Student: The target is a bacterial DUF370 domain-containing protein.

Target sequence: MNKQNRQNISYSMISVGFKNMVARNRIVAVISPHSRPVRILINEAKNGNKLVDATLGKKTKSVVVMDSDHVVLSSNTVDTITQRIQDSNFDDE

Starting minibinder: SEEDSLDVYVYPPSNPKAVKKFVELMRRLKKFFPGDPEEFKKVIKNALAKGKKTMSDELFDELKKELLKLL

Folding the sequences together gives this model.
């Protein structure tokens, strides 16, 4: 039995809006932008040149935190992003 | 979904660096909560519930150990 096939599925890319994609295996968290702690997190990322605005001017509905400390703003909901992560899972079901 | 608290998704276990970064993120968020420790406990409980569904047992055990230290 060859176990190596399981490893290849971690390279999936997840759309966070229009043509903006992030690697599934680099996502730390997907969170709602509605609380003050999250707004502070966004401002810290902006000041550190780690903010990626993928909303194209639309309302921010989710915040994706990457393992590089980048913070990605998306106009997709948290539920939408998490569904895309789940749908891109190629592990044995 | 309701708009009253953090919805946090813990990425699956193929990335142990993500576990460490998630714990660091929660520690940072704890510092900025409005001073309601029950609300932060709820955030931790929700994150652990989601992590249990999506992570390997080994990575989940590490996450749980580290997050409980924040309470």
């Amino acid at each position: 039995m060859n176990k190596q096939n399981r490893q290849n599925i971690s390279y999936s890319m997840i759309s966070v809006g229009f043509k903006n994609m992030v690697a599934r295996n680099r996502i730390v968290a997907v969170i709602s932008p509605h609380s003050r702690p999250v707004r502070i997190l966004i401002n810290e990322a902006k000041n550190g040149n780690k903010l990626v605005d993928a909303t194209l001017g639309k309302k921010t509905k989710s915040v994706v935190v990457m393992d590089s400390d980048h913070v990605v703003l998306s106009s997709n909901t948290v539920d939408t992003i998490t569904q895309r992560i789940q749908d891109s899972n190629f592990d044995d079901e | 979904s309701e708009e009253d608290s953090l919805d946090v998704y813990v990425y699956p276990p193929s990335n142990p660096k993500a576990v460490k970064k998630f714990v660091e993120l929660m520690r940072r968020l704890k510092k900025f909560f409005p001073g309601d420790p029950e609300e932060f406990k709820k955030v931790i409980k929700n994150a652990l519930a989601k992590g249990k569904k999506t992570m390997s047992d080994e990575l989940f055990d590490e996450l749980k150990k580290e997050l409980l230290k924040l309470l």

All structures and effects on binding here are computed predictions, not measurements.

Does editing the binder's Tyr11 to Phe and Ala18 to Tyr sacrifice binding strength?

Tutor: Yes, predicted strength drops, so the starting design remains the current lead. Loop residue 11 loses its hydrogen bonds to target Arg24 and settles along target residues 27 to 30 as the pose shifts. Tyr18, in the binder's first helix, reaches target Asp67. The missing hydroxyl may matter, but neither edit is tested alone.

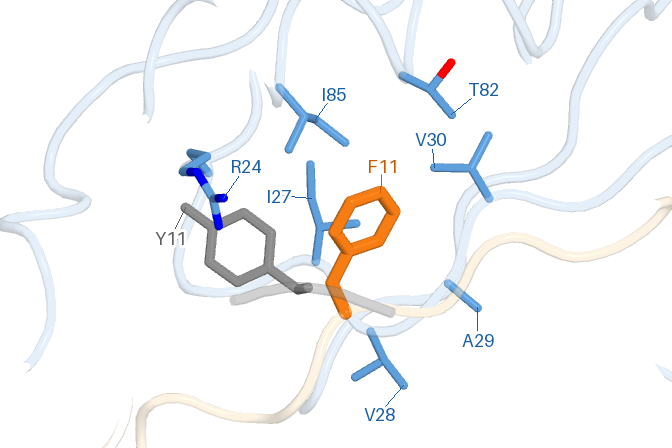
Tyr11 to Phe near target Arg24, Val28 and Ile85, with the old side chain gray, the new one orange and target residues blue. Only one of the repeated predictions is pictured each time, with dashes for its possible hydrogen bonds; some don't hold up in repeat predictions, and the text doesn't count them.

Student: With Asp7 to Glu and Leu29 to Tyr, is binding stronger or weaker?

Tutor: Weaker, as modelled, and both edits are dropped. Glu7 gains a backbone hydrogen bond to target Ser32. Tyr29, in the first helix, meets target Pro37 just as leucine does. These contacts leave the decline unexplained.

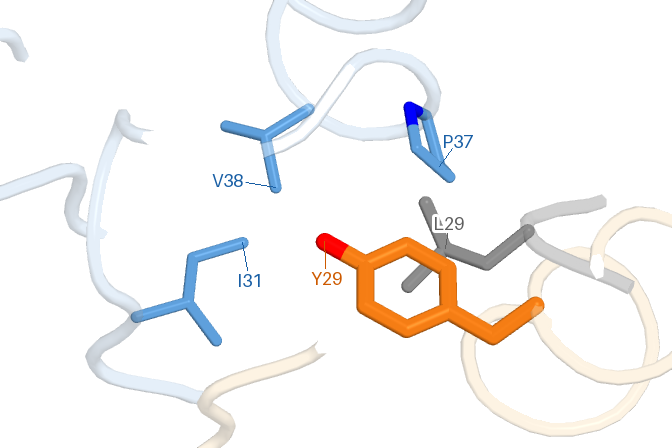
Leu29 to Tyr beside target Ile31, Pro37 and Val38.

Student: What do Ala18 to Phe and Leu29 to Met do to complex formation?

Tutor: They are predicted to leave it about the same, so the current lead stands. Phe18 rests against target Val28 and Met29 keeps target Pro37, while binder Phe32 loses touch with target Glu44. Small effects may cancel.

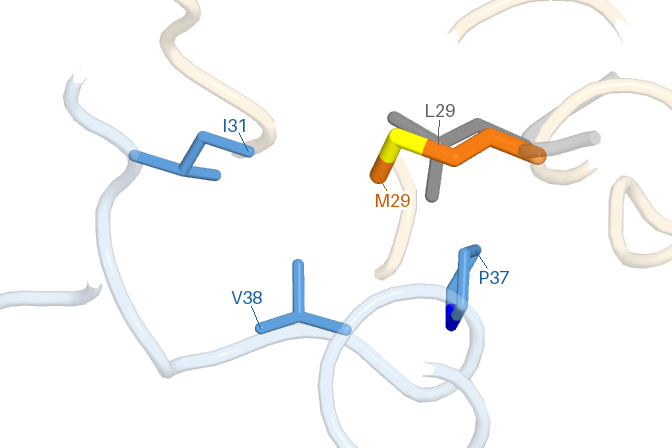
Leu29 to Met beside target Ile31, Pro37 and Val38.

Student: Do Val8 to Ile and Phe32 to His cost binding strength?

Tutor: No, predicted strength improves, and both enter the current lead. Loop residue 8 still touches target Ile31, now with an extra carbon. His32, ending the first helix, stays against target Pro37 and Ile40 and adds a hydrogen bond to Glu44. Either edit could be responsible.

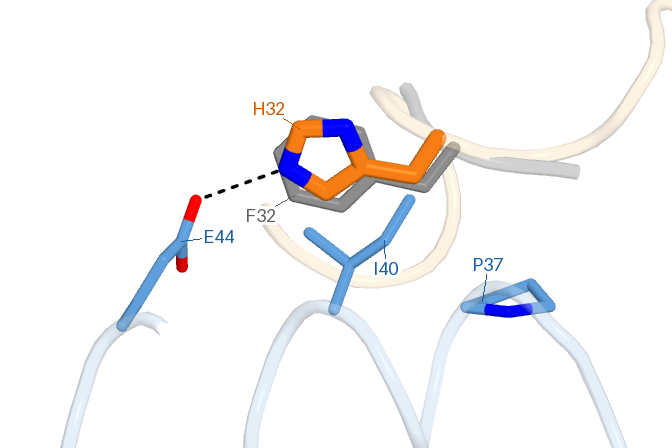
Phe32 to His facing target Pro37, Ile40 and Glu44.

Student: Stronger or weaker for Leu6 to Ile, Phe22 to Ser and Leu29 to His?

Tutor: Far weaker in the prediction, so none is kept. Ile6 meets target Ser35, but Ser22, in the first helix, gives up most of the ring's contact with target Val28 and Ala29. His29 only grazes target Pro37 and Val38. Uncovering two nonpolar patches is probably costly.

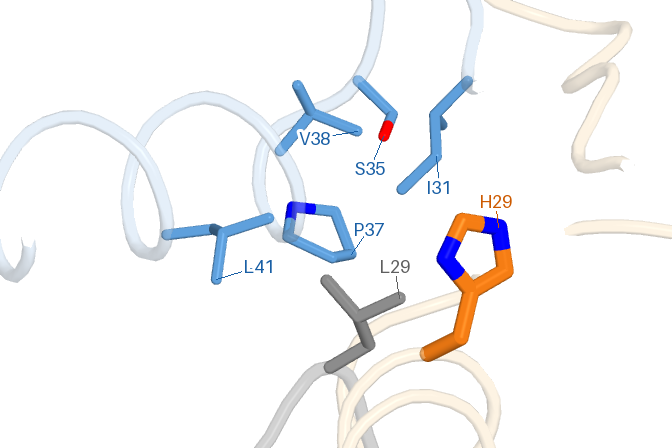
Leu29 to His near target Ile31, Pro37 and Val38.

Student: How should Tyr11 to Trp and Leu29 to Trp affect complex formation?

Tutor: It is predicted to be disfavoured, and the current lead holds. Trp11 lacks tyrosine's hydrogen bond to target Arg24 and its contacts with Asn25 and Ile27. Trp29 additionally reaches target Ile31, but binder Leu25 leaves target Val65, so the bulk may disturb neighbouring packing.

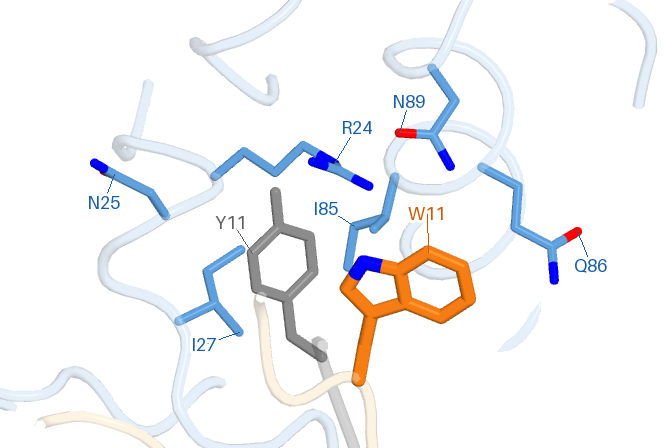
Tyr11 to Trp near target Arg24, Asn25, Ile27 and Ile85.

Student: Is strength sacrificed by Lys17 to Arg and Leu25 to Tyr?

Tutor: Yes, the computed loss is large, and both helix edits are discarded. Arg17 loses lysine's contact with target Asp67. Tyr25 keeps target Ile31, Leu41 and Val65 as neighbours, but that nonpolar patch may fit leucine better than a large ring.

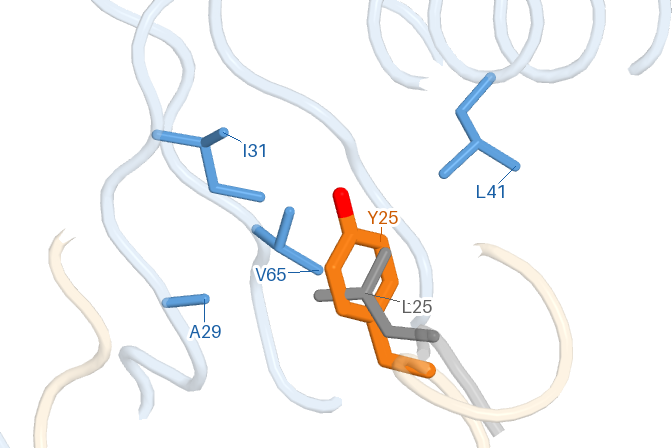
Leu25 to Tyr among target Ala29, Ile31, Leu41 and Val65.

Student: Which word fits Leu6 to Tyr with Tyr11 to Asp: stronger or weaker?

Tutor: Weaker, by prediction, so neither stays. Tyr6 finds no lasting partner. Asp11 forms a salt bridge with target Arg24 but sheds the ring's packing, including against target Ile27 and Ile85. The charge pair may be too little compensation.

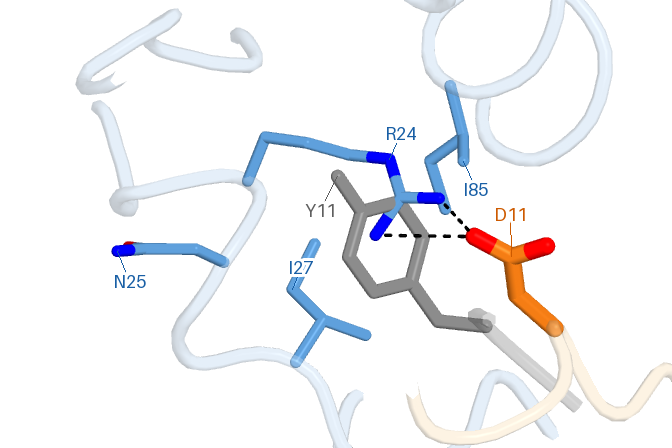
Tyr11 to Asp near target Arg24, Asn25, Ile27 and Ile85.

Student: Predict the effect of Ala18 to Leu and His32 to Phe on complex formation.

Tutor: It is predicted to be favoured, giving a new current lead that retains Ile8. Where alanine hardly reaches the target, Leu18 lies against its Arg26, Val28 and Asp67. The restored Phe32 trades the hydrogen bond to target Glu44 for contact with Leu41. Fuller packing is a plausible cause, though the pose also shifts.

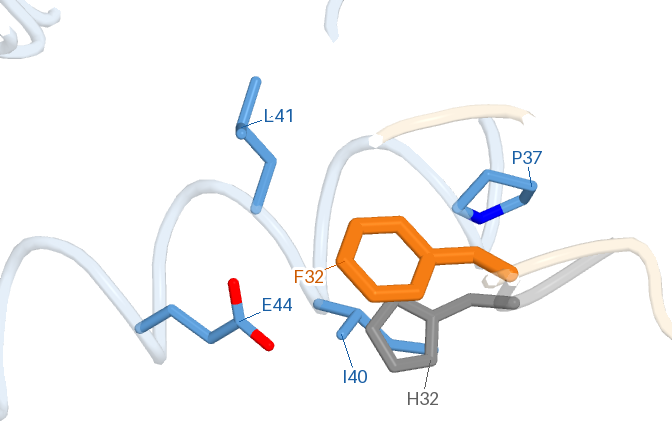
His32 to Phe facing target Pro37, Ile40, Leu41 and Glu44.

Student: Do Phe22 to Leu and Phe32 to Leu give up strength?

Tutor: Yes, modelled binding weakens, so both phenylalanines stay. In a shifted pose, Leu22 loses target Ala29 and Leu32 loses target Leu41. Leucine is hydrophobic too, which suggests that reach or shape matters at one or both sites.

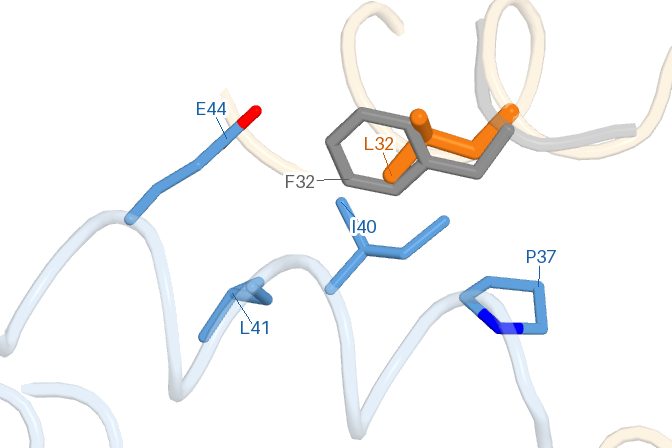
Phe32 to Leu facing target Pro37, Ile40 and Leu41.

Student: Is binding stronger or weaker after Lys21 to Ala and Phe22 to Val?

Tutor: Much weaker, as computed, leaving the current lead unchanged. Ala21 cannot make lysine's salt bridge to target Asp69 or its hydrogen bond to the Asp67 backbone. Val22 loses target Ala29, and the pose moves. Shortening these adjacent helix residues probably removes both polar and nonpolar support.

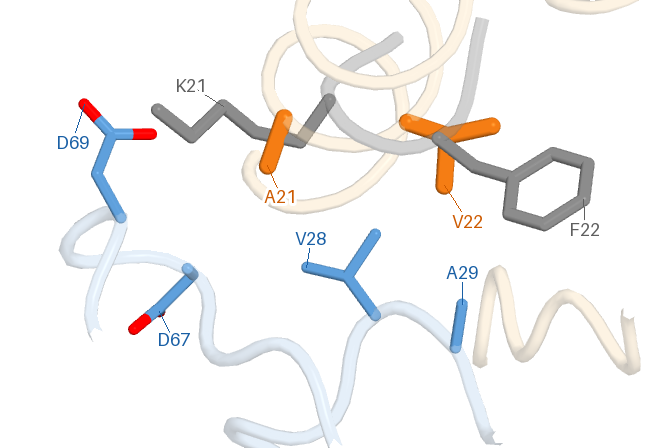
Lys21 to Ala and Phe22 to Val near target Val28, Ala29, Asp67 and Asp69.

Student: What happens to complex formation with Ser14 to Asn, Arg28 to Lys and Phe33 to Met?

Tutor: It is expected to be favoured, and all three join the current lead. Lys28, in the first helix, keeps the salt bridge to target Glu44 and also lies against that residue. In the loops, Met33 retains target Pro37 and Asn14 has no stable partner. Such modest differences offer no clear explanation.

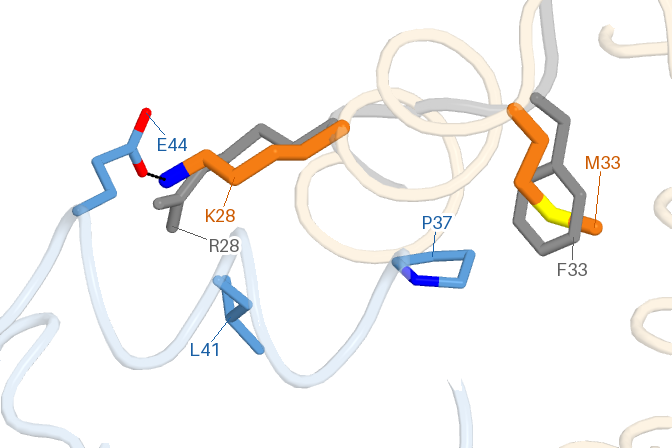
Arg28 to Lys and Phe33 to Met near target Pro37, Leu41 and Glu44.

Student: Does a round of Phe22 to His, Phe32 to Tyr and Thr54 to Arg sacrifice strength?

Tutor: Yes, predicted strength falls, so none carries forward. Tyr32 adds a hydrogen bond to target Glu44, and Arg54, in the second helix, meets target Gln86. However, His22 scarcely contacts target Val28 and Ala29, and binder Tyr9 loses its hydrogen bonds to target Ser32. Those losses may outweigh the gains.

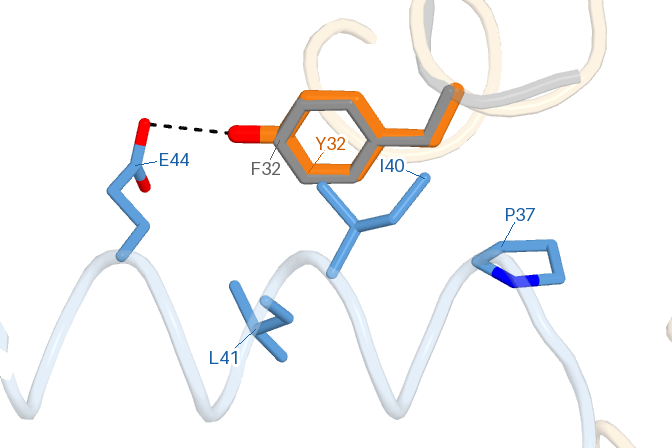
Phe32 to Tyr facing target Pro37, Ile40, Leu41 and Glu44.

Student: And Leu18 to Ala with Phe32 to Lys: stronger or weaker?

Tutor: Far weaker, as modelled, and both are set aside. Ala18 surrenders nearly all of leucine's packing. Lys32 pairs with target Glu44 but loses Leu41, and the pose shifts. Again, a new salt bridge seems unable to replace lost packing.

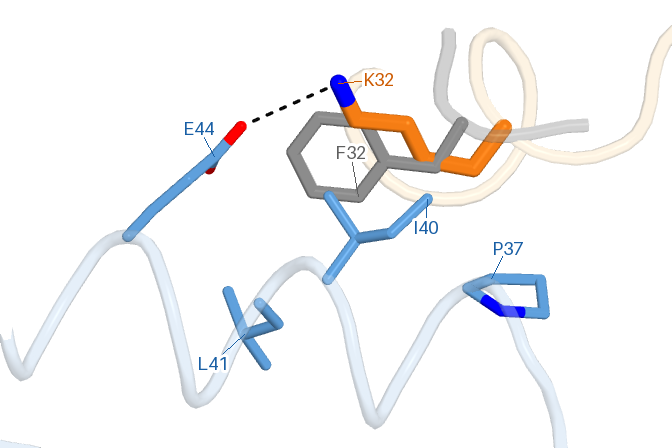
Phe32 to Lys facing target Pro37, Ile40, Leu41 and Glu44.

Student: How does complex formation respond to Leu25 to Phe and Lys28 to Phe?

Tutor: It is predicted to be strongly disfavoured, so the current lead stays. Phe25 adds target Ala29 and Ile31, while Phe28 swaps the salt bridge to target Glu44 for contact with Leu41. Binder Ile8 and Phe32 both lose packing against the target's helix, so the new rings may crowd the interface.

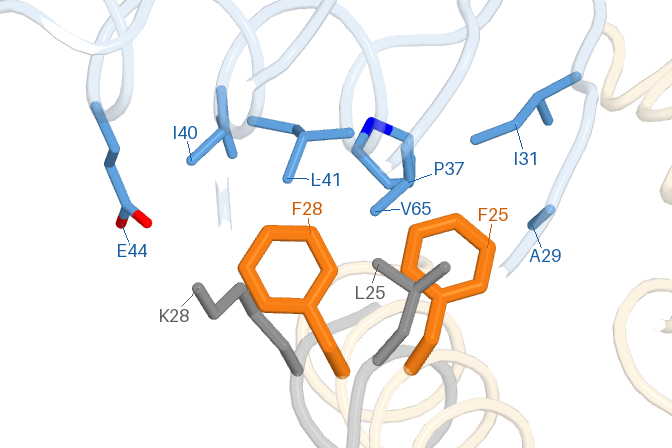
Leu25 to Phe and Lys28 to Phe near target Ile31, Leu41, Glu44 and Val65.

Student: Do Lys21 to His and Lys28 to Ile cost strength?

Tutor: No, computed strength improves, making this the current lead. His21 touches target Val28 and Asp67, while Ile28 merely brushes target Leu41. The salt bridges to target Asp69 and Glu44 both disappear, so neither looks essential. Binder Glu3 gains contacts with target His34 and Lys61, which may contribute.

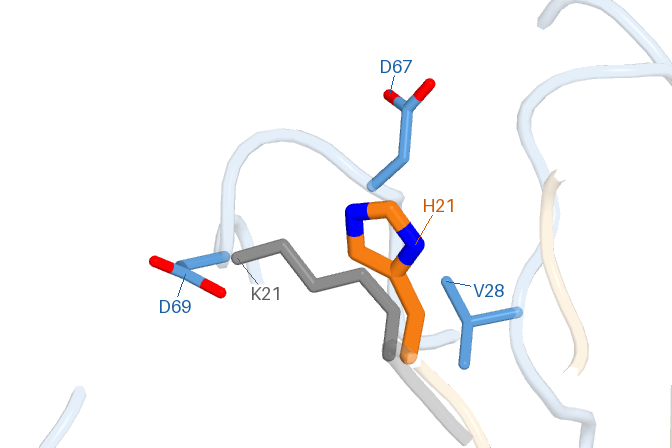
Lys21 to His beside target Val28, Asp67 and Asp69.

Student: Stronger or weaker with Glu3 to Asp and His21 to Lys?

Tutor: Weaker in the prediction, so neither is adopted. Lys21 recovers the salt bridge to target Asp69, but the shorter Asp3, in the opening loop, loses target His34, Lys61 and Thr77. Binder Asp4 also loses its salt bridge to target Lys59.

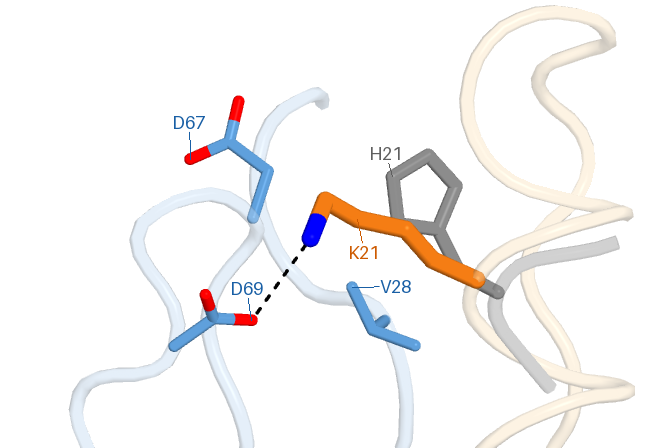
His21 to Lys beside target Val28, Asp67 and Asp69.

Student: What is the outlook for complex formation with Glu3 to Asp and Leu6 to Ile?

Tutor: It is predicted to be disfavoured, and the current lead remains. Residue 6 makes little contact either way, while Asp3 and Asp4 again lose their target partners. The repeat suggests that glutamate's length helps hold this loop, though neither round isolates it.

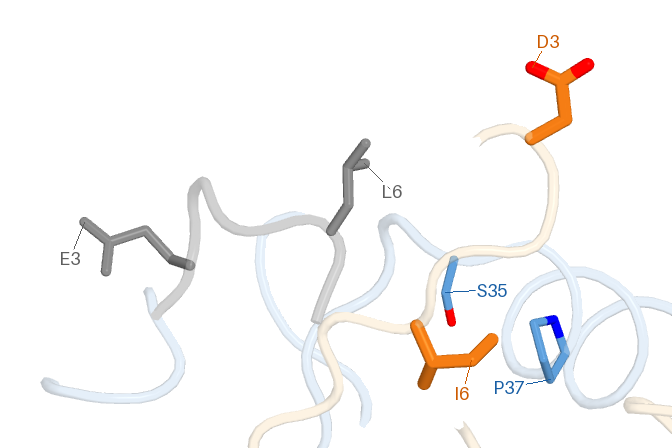
Glu3 to Asp and Leu6 to Ile near target Ser35 and Pro37, with the old binder laid onto the new pose.

Student: Which design comes out best overall?

Tutor: The one carrying Val8 to Ile, Ser14 to Asn, Ala18 to Leu, Lys21 to His, Arg28 to Ile and Phe33 to Met. Its predicted binding is far better than the start's, with a confidently modelled interface.

Final sequence: SEEDSLDIYVYPPNNPKLVKHFVELMRILKKFMPGDPEEFKKVIKNALAKGKKTMSDELFDELKKELLKLL

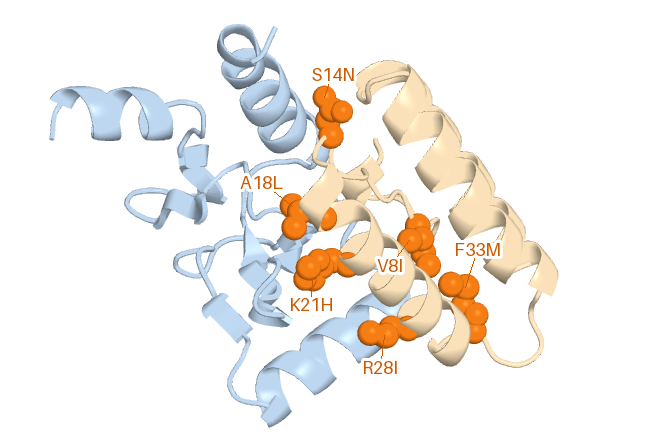
The final complex, with the target pale blue, the binder pale orange and side chains that differ from the start as orange spheres.

Student: So what does this target want from a binder?

Tutor: The predictions favour well-fitted hydrophobic side chains along the first helix, although grouped edits make each preference an inference. Leu18 and Phe22 cover the patch around target Val28, with His21 alongside. Leu25 fits target Leu41 and Val65, while Leu29, Phe32 and the adjoining Met33 gather around target Pro37.

In the opening loop, they favour Ile8 against target Pro37 and Val38, Tyr9 and Tyr11 pairing their backbones with target Ser32 and Val30, and acidic Glu3 and Asp4 near target Lys61 and Lys59.

They argue against smaller or polar residues at binder position 22, rings at 25 or 29, replacing Tyr11, shortening Glu3, and giving up packing to gain a salt bridge.